Side-chain swaps in a minibinder against a Comamonas DUF3168 protein

The target is a DUF3168 domain-containing protein from Comamonas.

Target sequence: MNPNLIDAALESHLLTLPGAPSIAWEDVAFTPTVGQAYLQVNQLRNTPIDHAESLDVREDRGILQVTVVHPAGSGKVAALDLAHKVAQHFALGTRLEFAGGAVTVYHSPDIGTAYPDEGWLRIPVSIRWTTA

Starting binder sequence: NAPPPGFSDAAMEDLFRRTREFNEYLFRKRGVSNEDFLYLMAQAVRRKPEQVQERMKRFLKDLLASDPELSRVFDEKFDRWLRANQ

Computed backbone of the complex, before any changes:
């Protein structure tokens, strides 16, 4: 599968998150607006799975990591609500088609532990996908 | 008519801005063709409320109006991709 099309399919789905804040795409200049939440995107690729007993298909797998970056200082409810909305948008079984293939979310997204970083609160949401 | 939840007029303007930036990113940085971009946009919005789909269609048509080849692809294919099996 073309990794750029896989990434593009996942990212175009994120783009249409209802009520989404600004999105910081990987390796693209982004200047946060003070006091406004945003989403940070990272694509993490796993080694492809070749099943010794599988008869047919090499399976690409990876993680779309969407980190909610929220202004600190007001607790974590608003940040967790946004993280939950991201997780719901990529619910288990979400299938995203692109030219020549599809990518499927094969696990419920994992909402990680919130942690502080220089005036921001960060919550990583890990979205496990496969090309099966 | 009231806009769908999460797609207020302001949210739609933000979506249009992000879509414009995303198109440049995919084309210039990822080598994703503009036809693939349009297919991905159809897939991204096809399960959204009809109002969102129609506003996005109008935006995309205007966004790419200066590219005759891409405008032709949009006019010929986008509704088919959006509606699947129609």
């Amino acid at each position: 599968m073309n990794p750029n099309l896989i990434d593009a399919a996942l990212e175009s789905h994120l783009l249409t998150l209802p009520g989404a804040p600004s999105i910081a795409w990987e390796d693209v200049a982004f200047t946060p607006t003070v006091g406004q939440a945003y989403l940070q995107v990272n694509q993490l690729r796993n080694t492809p799975i070749d099943h010794a007993e599988s008869l047919d298909v090499r399976e690409d797998r990876g993680i779309l990591q969407v980190t909610v970056v929220h202004p600190a200082g007001s607790g974590k409810v608003a940040a967790l609500d946004l993280a939950h909305k991201v997780a719901q948008h990529f619910a288990l079984g979400t299938r995203l088609e692109f030219a020549g293939g599809a990518v499927t979310v094969y696990h419920s997204p994992d909402i990680g532990t919130a942690y502080p970083d220089e005036g921001w609160l960060r919550i990583p949401v890990s979205i496990r996908w496969t090309t099966a | 008519n009231a806009p769908p939840p999460g797609f207020s007029d302001a949210a739609m303007e933000d979506l249009f801005r992000r879509t414009r930036e995303f198109n440049e990113y995919l084309f210039r940085k990822r080598g994703v063709s503009n036809e693939d971009f349009l297919y991905l946009m159809a897939q991204a919005v096809r399960r959204k409320p009809e109002q969102v789909q129609e506003r996005m269609k109008r935006f995309l048509k205007d966004l790419l109006a200066s590219d005759p080849e891409l405008s032709r692809v949009f006019d010929e294919k986008f509704d088919r991709w959006l509606r699947a099996n129609q």

All structures and binding outcomes here come from computed predictions, and none has been measured.

1. What happens with R18H and K48N together? In the binder's first helix, R18 hydrogen-bonds to the backbone of target L15 and rests against target I23, while K48, in a loop, touches target T16. The candidate comes out far behind the starting design in the prediction. It has no reliable docked position. Both new side chains are shorter and may not reach their partners, but their effects cannot be separated.

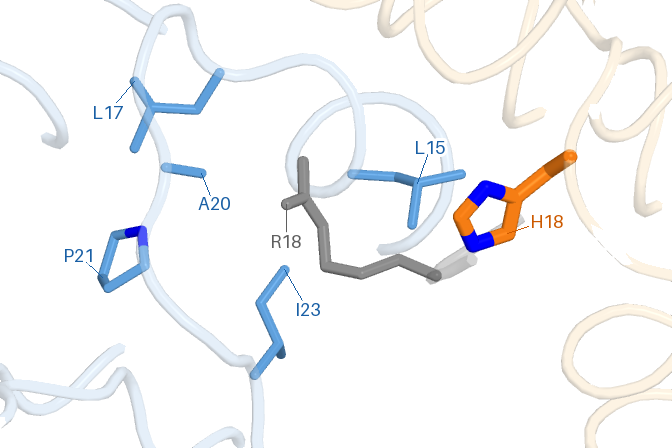
R18H overlaid on the earlier design's pose near target L15, A20 and I23, with the old side chain gray, the new one orange and target residues blue. These views use one predicted model apiece and draw its polar contacts as dashes; the text counts only contacts that most of the models share.

2. How does R30S fare? In the first helix, R30 forms salt bridges with target D7 and E11 and hydrogen-bonds to target N4. This candidate is expected to be a much weaker binder. Serine keeps only a backbone hydrogen bond to N4, so the acidic patch probably needs a long, positively charged partner.

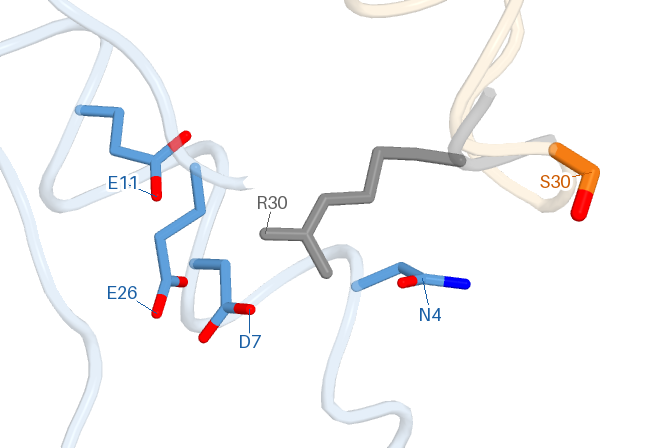
R30S beside target N4, D7 and E11.

3. What do V45I and N85G do? V45, in the second helix, grazes target T16, and N85, in a loop near the binder's end, has no lasting target contact. The pair comes out ahead in the prediction and is carried forward in the best design so far. I45 still only grazes T16, and G85 makes no steady contact. Elsewhere, binder R18, T19 and R30 gain contact with target A20, L15 and D7, respectively. The swapped residues' own contacts do not explain the gain, and neither can be credited alone.

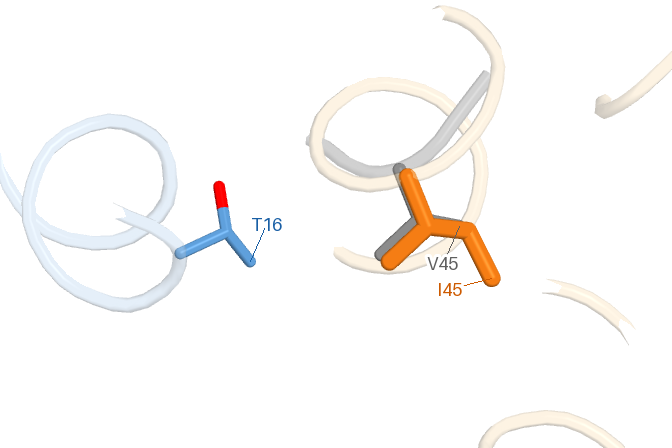
V45I next to target T16.

4. Where does R18W land? In the best design so far, R18 hydrogen-bonds to the backbone of target L15 and A20 and lies against A20 and I23. The prediction puts the candidate far behind. Tryptophan rests on target G19, A20 and P21 without those bonds, and binder G6 loses its bond to G19. Arginine's flexible reach to backbone oxygens seems to matter more than bulk.

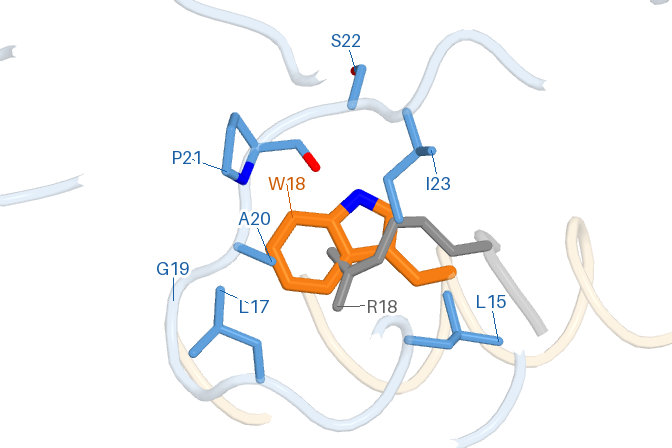
R18W among target L15, G19, A20, P21 and I23.

5. What is the effect of Y39L? Y39, in the second helix, lies against E97 and F98 on a target strand and hydrogen-bonds to E97. A weaker binder is expected. Leucine keeps F98 but loses all contact with E97, which suggests that the longer, flat ring covers this strand better.

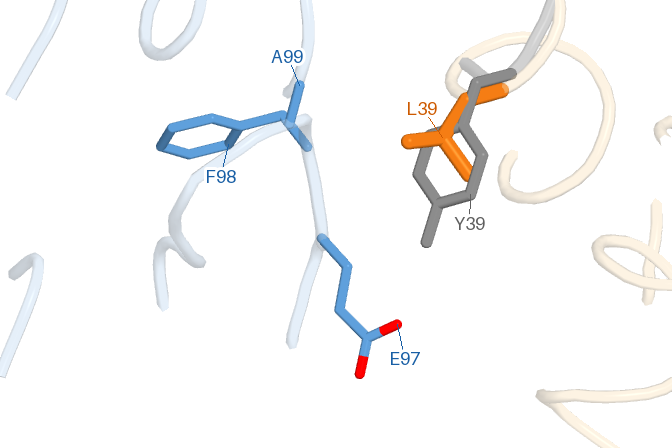
Y39L facing target E97 and F98.

6. How does the binder respond to F22G? F22, in the first helix, nestles among target E11, S12, L15 and W25. The candidate falls far behind in the prediction, with no trustworthy placement on the target. Glycine probably leaves a hole where the ring was, and it may also loosen the helix.

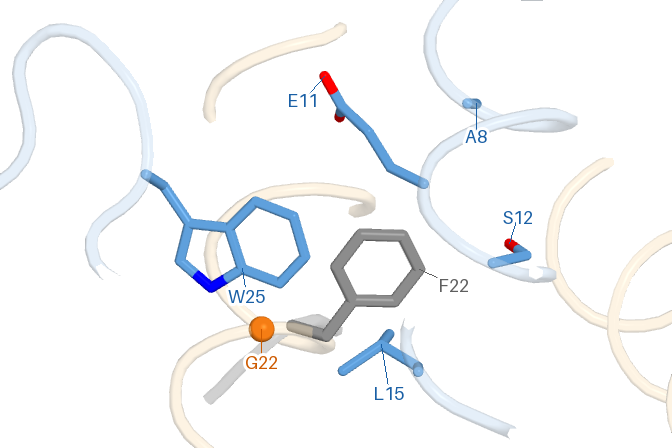
F22G with target E11, S12, L15 and W25.

7. What follows from R30H with A44T? R30 engages target N4 and forms a salt bridge with target D7, while A44, in the second helix, has a backbone hydrogen bond to target T16. Much weaker binding is expected. H30 retains only the backbone bond to N4, and T44 merely brushes target S12 and T16. The lost salt bridge echoes R30S, though the branched threonine may contribute too.

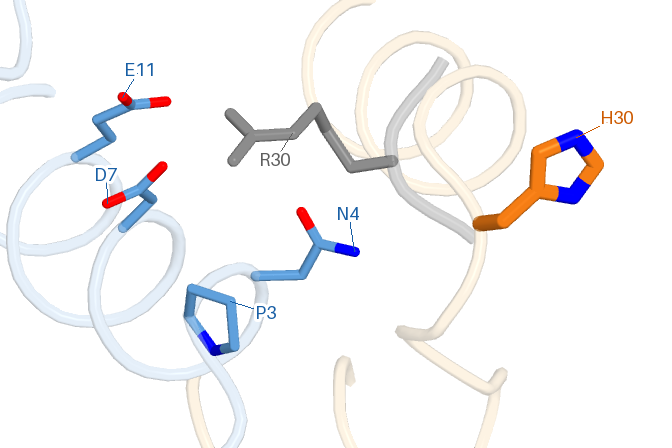
R30H near target N4, D7 and E11.

8. How does Y25R turn out? From the first helix, Y25 leans on target W25 and V28. This swap comes out far behind in the prediction, and no dependable binding arrangement emerges. Although acidic target residues lie nearby, a flexible, charged side chain is probably a poor substitute for a ring on this hydrophobic patch.

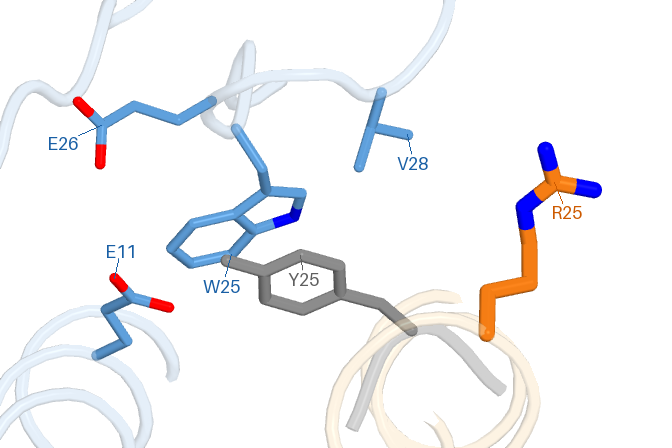
Y25R near target E11, W25, E26 and V28.

9. What about R18V with L40Y? R18 bonds to the backbone of target L15 and A20, and L40, in the second helix, sits against target A8, A9 and F98. The candidate is expected to be a far weaker binder. V18 only touches target L15. Y40 keeps leucine's contacts and adds target S12 and a hydrogen bond to the backbone of target L5, but binder D36 loses L5. The missing arginine bonds, crowding by tyrosine or both could be responsible.

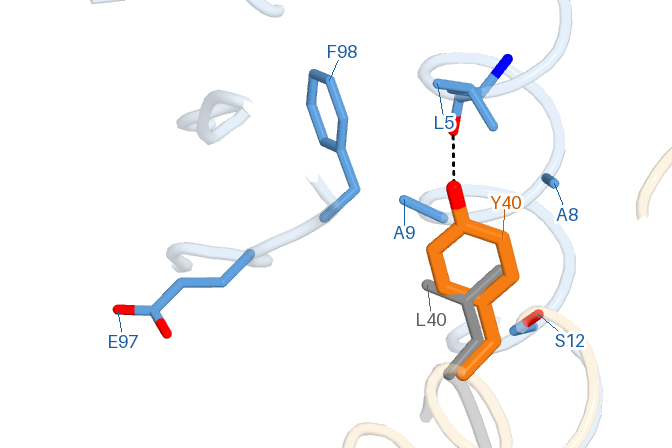
L40Y among target L5, A8, A9, S12 and F98.

10. What difference does G6A make? G6, in the binder's opening loop, makes a backbone-to-backbone hydrogen bond with target G19. The prediction places the candidate behind the best design so far. Alanine touches target P18, and the bond is gone. Glycine may allow a backbone shape or close approach that even a methyl group hinders.

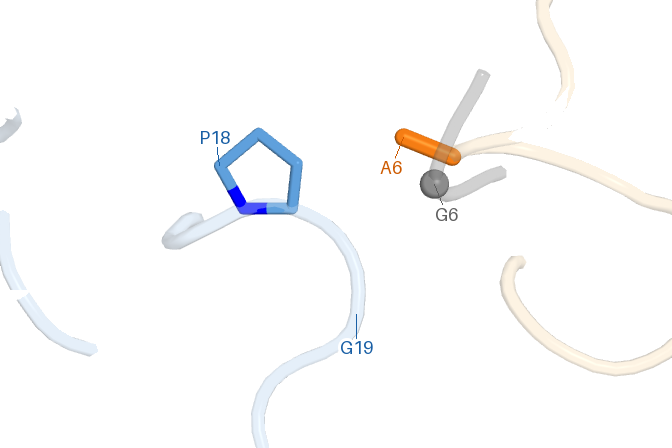
G6A beside target P18 and G19.

11. How does F22G fare when joined by Y39F? F22 sits among target E11, S12, L15 and W25, and Y39 contacts target E97 and F98, hydrogen-bonding to E97. Together they come out far behind in the prediction. G22 hardly reaches target L15, while F39 keeps both neighbors without the hydrogen bond. F22G alone was already very costly, so this says little about Y39F.

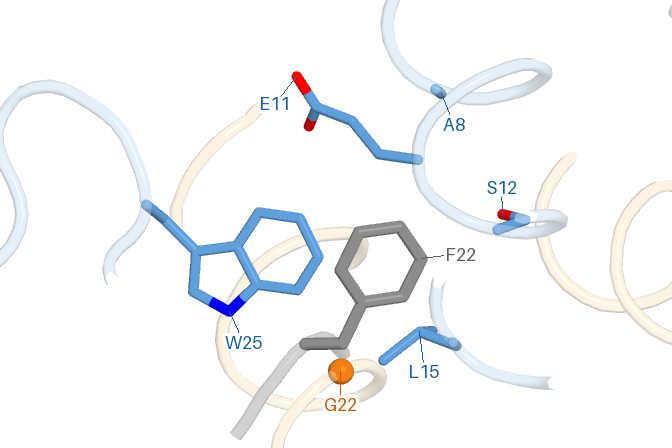
F22G in the area of target E11, S12, L15 and W25.

12. What comes of R18D and I45F? R18 bonds to the backbone of target L15 and A20, whereas I45 just skims target T16. A much weaker binder is expected, and the model finds no convincing fit. Aspartate is short and negative, ill suited to backbone oxygens, which offers a likely reason. The bulkier F45 cannot be judged separately.

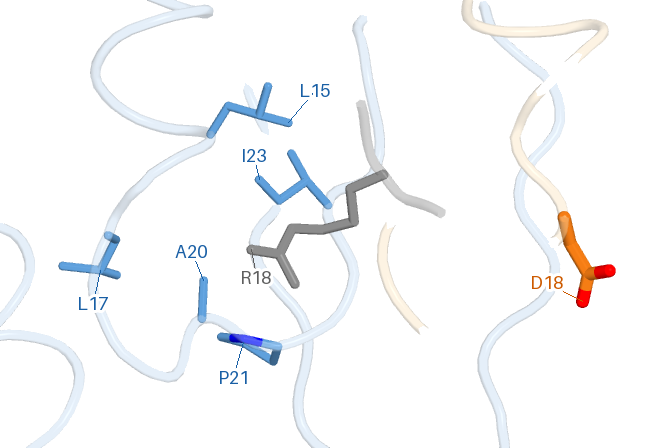
R18D overlaid on the earlier design's pose, with target L15, A20 and I23.

13. Where do Y25S and A44D leave the design? Y25 rests on target W25 and V28, and the backbone of A44 bonds to target T16. In the prediction, the candidate finishes far behind, without a reliable docked structure. Serine gives up the ring, and aspartate brings a charge close to the target's helix. Either could account for the result.

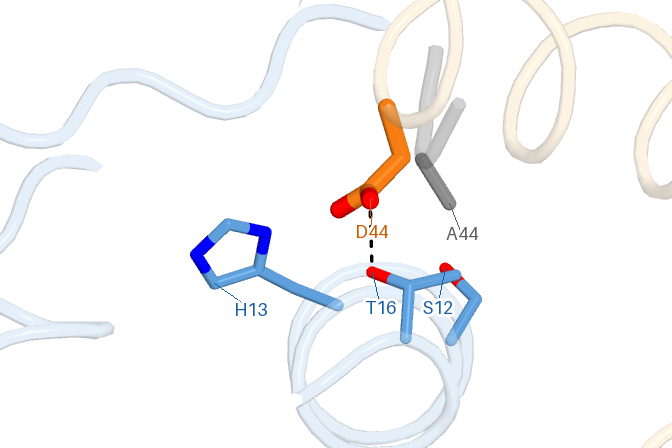
A44D near target S12, H13 and T16.

14. What happens when R18L accompanies F22Q? R18 holds the backbone of target L15 and A20, while F22 lies one helical turn along, against target E11, S12, L15 and W25. This candidate is expected to bind far more weakly, and its position on the target is uncertain. Leucine's side chain cannot hydrogen-bond and glutamine lacks a hydrophobic ring, so both may be mismatched.

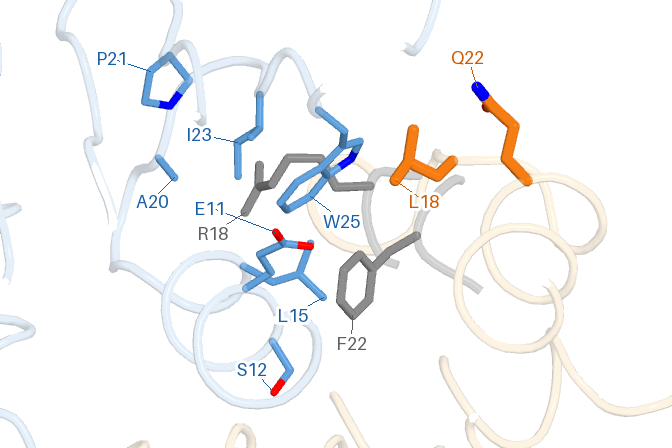
F22Q and R18L overlaid on the earlier design's pose, with target E11, L15, A20, I23 and W25.

15. What does A44N do on its own? A44 lies close enough to target T16 for a backbone hydrogen bond. The swap comes out behind in the prediction. Asparagine lightly touches target S12 and H13, the binder shifts, and binder G6 loses its bond to target G19. There is probably little room here for more than alanine, consistent with the candidates containing A44T and A44D.

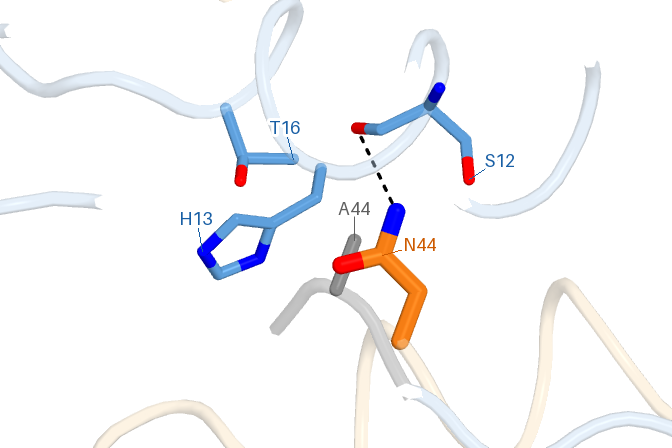
A44N beside target S12, H13 and T16.

16. How does Q43R compare? In the second helix, Q43 touches target L96 and E97 and hydrogen-bonds to the backbone of E97. The candidate is expected to be a stronger binder and becomes the best design so far. Arginine stays against E97 and forms a salt bridge with it, the likely source of the gain. Binder Y39 picks up target A99 but loses its hydrogen bond to E97, so that bond appears dispensable in this setting.

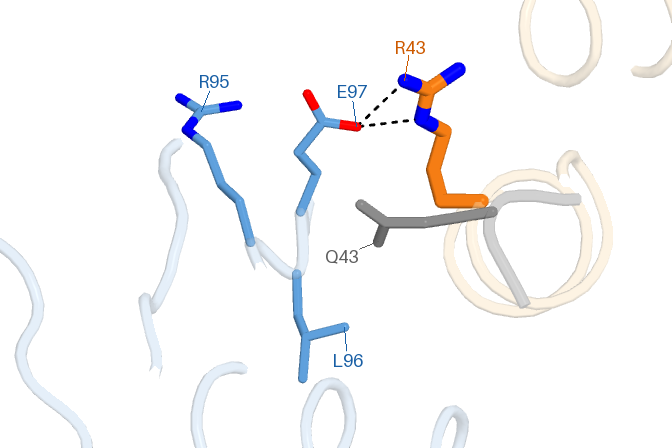
Q43R facing target R95, L96 and E97.

17. What is the result of R43H? R43 lies along target E97 and pairs with its charge. The prediction puts histidine behind arginine. H43 still touches E97, but the salt bridge disappears. Histidine is shorter and mostly uncharged at neutral pH, which supports charge pairing as the reason arginine suits this spot.

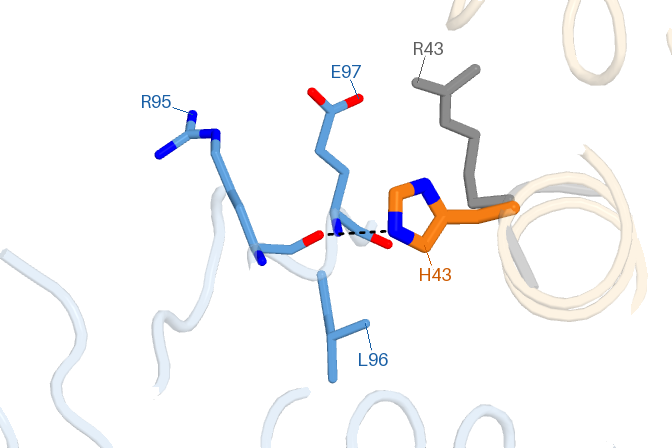
R43H with target R95, L96 and E97.

18. How does L15T play out? The binder's L15, in the first helix, presses against the target's own L15. Far weaker binding is expected. Threonine makes only glancing contact with target L15 and T16, and neighboring binder R18 loses its hold on target L15 and I23. A smaller, more polar side chain probably covers this hydrophobic spot poorly and unsettles the contacts around it.

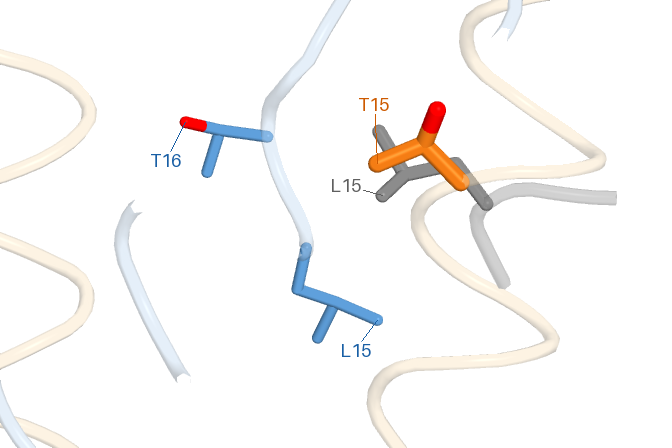
Binder swap L15T beside target L15 and T16.

19. What do F22Y and D36L produce? F22 contacts target E11, S12, L15 and W25, and D36, in the second helix, touches target L5. The pair comes out far behind in the prediction. Y22 hydrogen-bonds to E11 but loses S12, while L36 still touches L5. Binder Y25 loses a hydrogen bond to E11, and binder L26 loses target A8. The added hydroxyl may disturb a snug fit, but D36L could share the blame.

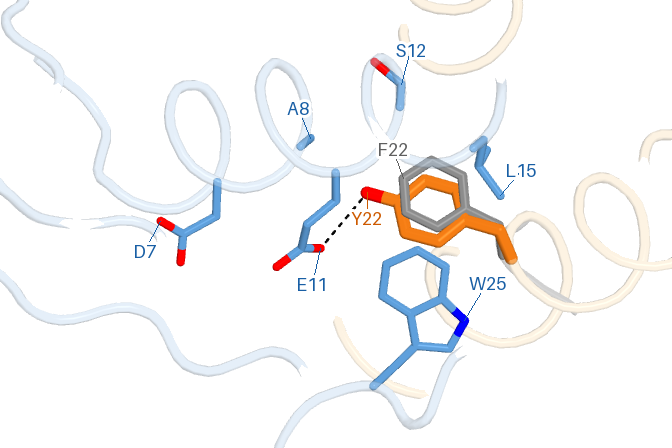
F22Y among target E11, S12, L15 and W25.

The best design overall is candidate 16, which carries Q43R, V45I and N85G. It has a confidently modelled interface and is expected to be a stronger binder than the starting design.

Final binder sequence: NAPPPGFSDAAMEDLFRRTREFNEYLFRKRGVSNEDFLYLMARAIRRKPEQVQERMKRFLKDLLASDPELSRVFDEKFDRWLRAGQ

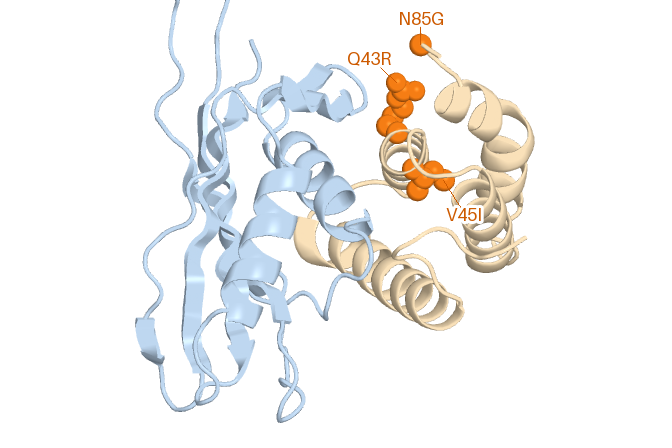
The whole final complex, with the target pale blue, the binder pale orange and the side chains that differ from the start as orange spheres.

Against this target, the predictions favor hydrophobic side chains along the binder's first helix: leucine at 15 against target L15, phenylalanine at 22 between target S12, L15 and W25, and tyrosine at 25 on target W25 and V28. They also favor well-placed arginines, with R18 reaching the backbone of target L15 and A20, R30 meeting target N4 and D7, and R43 pairing with target E97.

Tyrosine is preferred to leucine at binder position 39, over target E97 and F98. Where the chains come close, the predictions favor small residues, glycine at 6 and alanine at 44. Binder I45 and G85 are supported only as a pair, and binder L40, D36 and K48 were never changed alone, so their requirements remain uncertain.

The changes to avoid, by these predictions, are removing the rings at binder positions 22 and 25, putting a small polar residue at 15, replacing the arginines at 18, 30 and 43, and enlarging 6 or 44.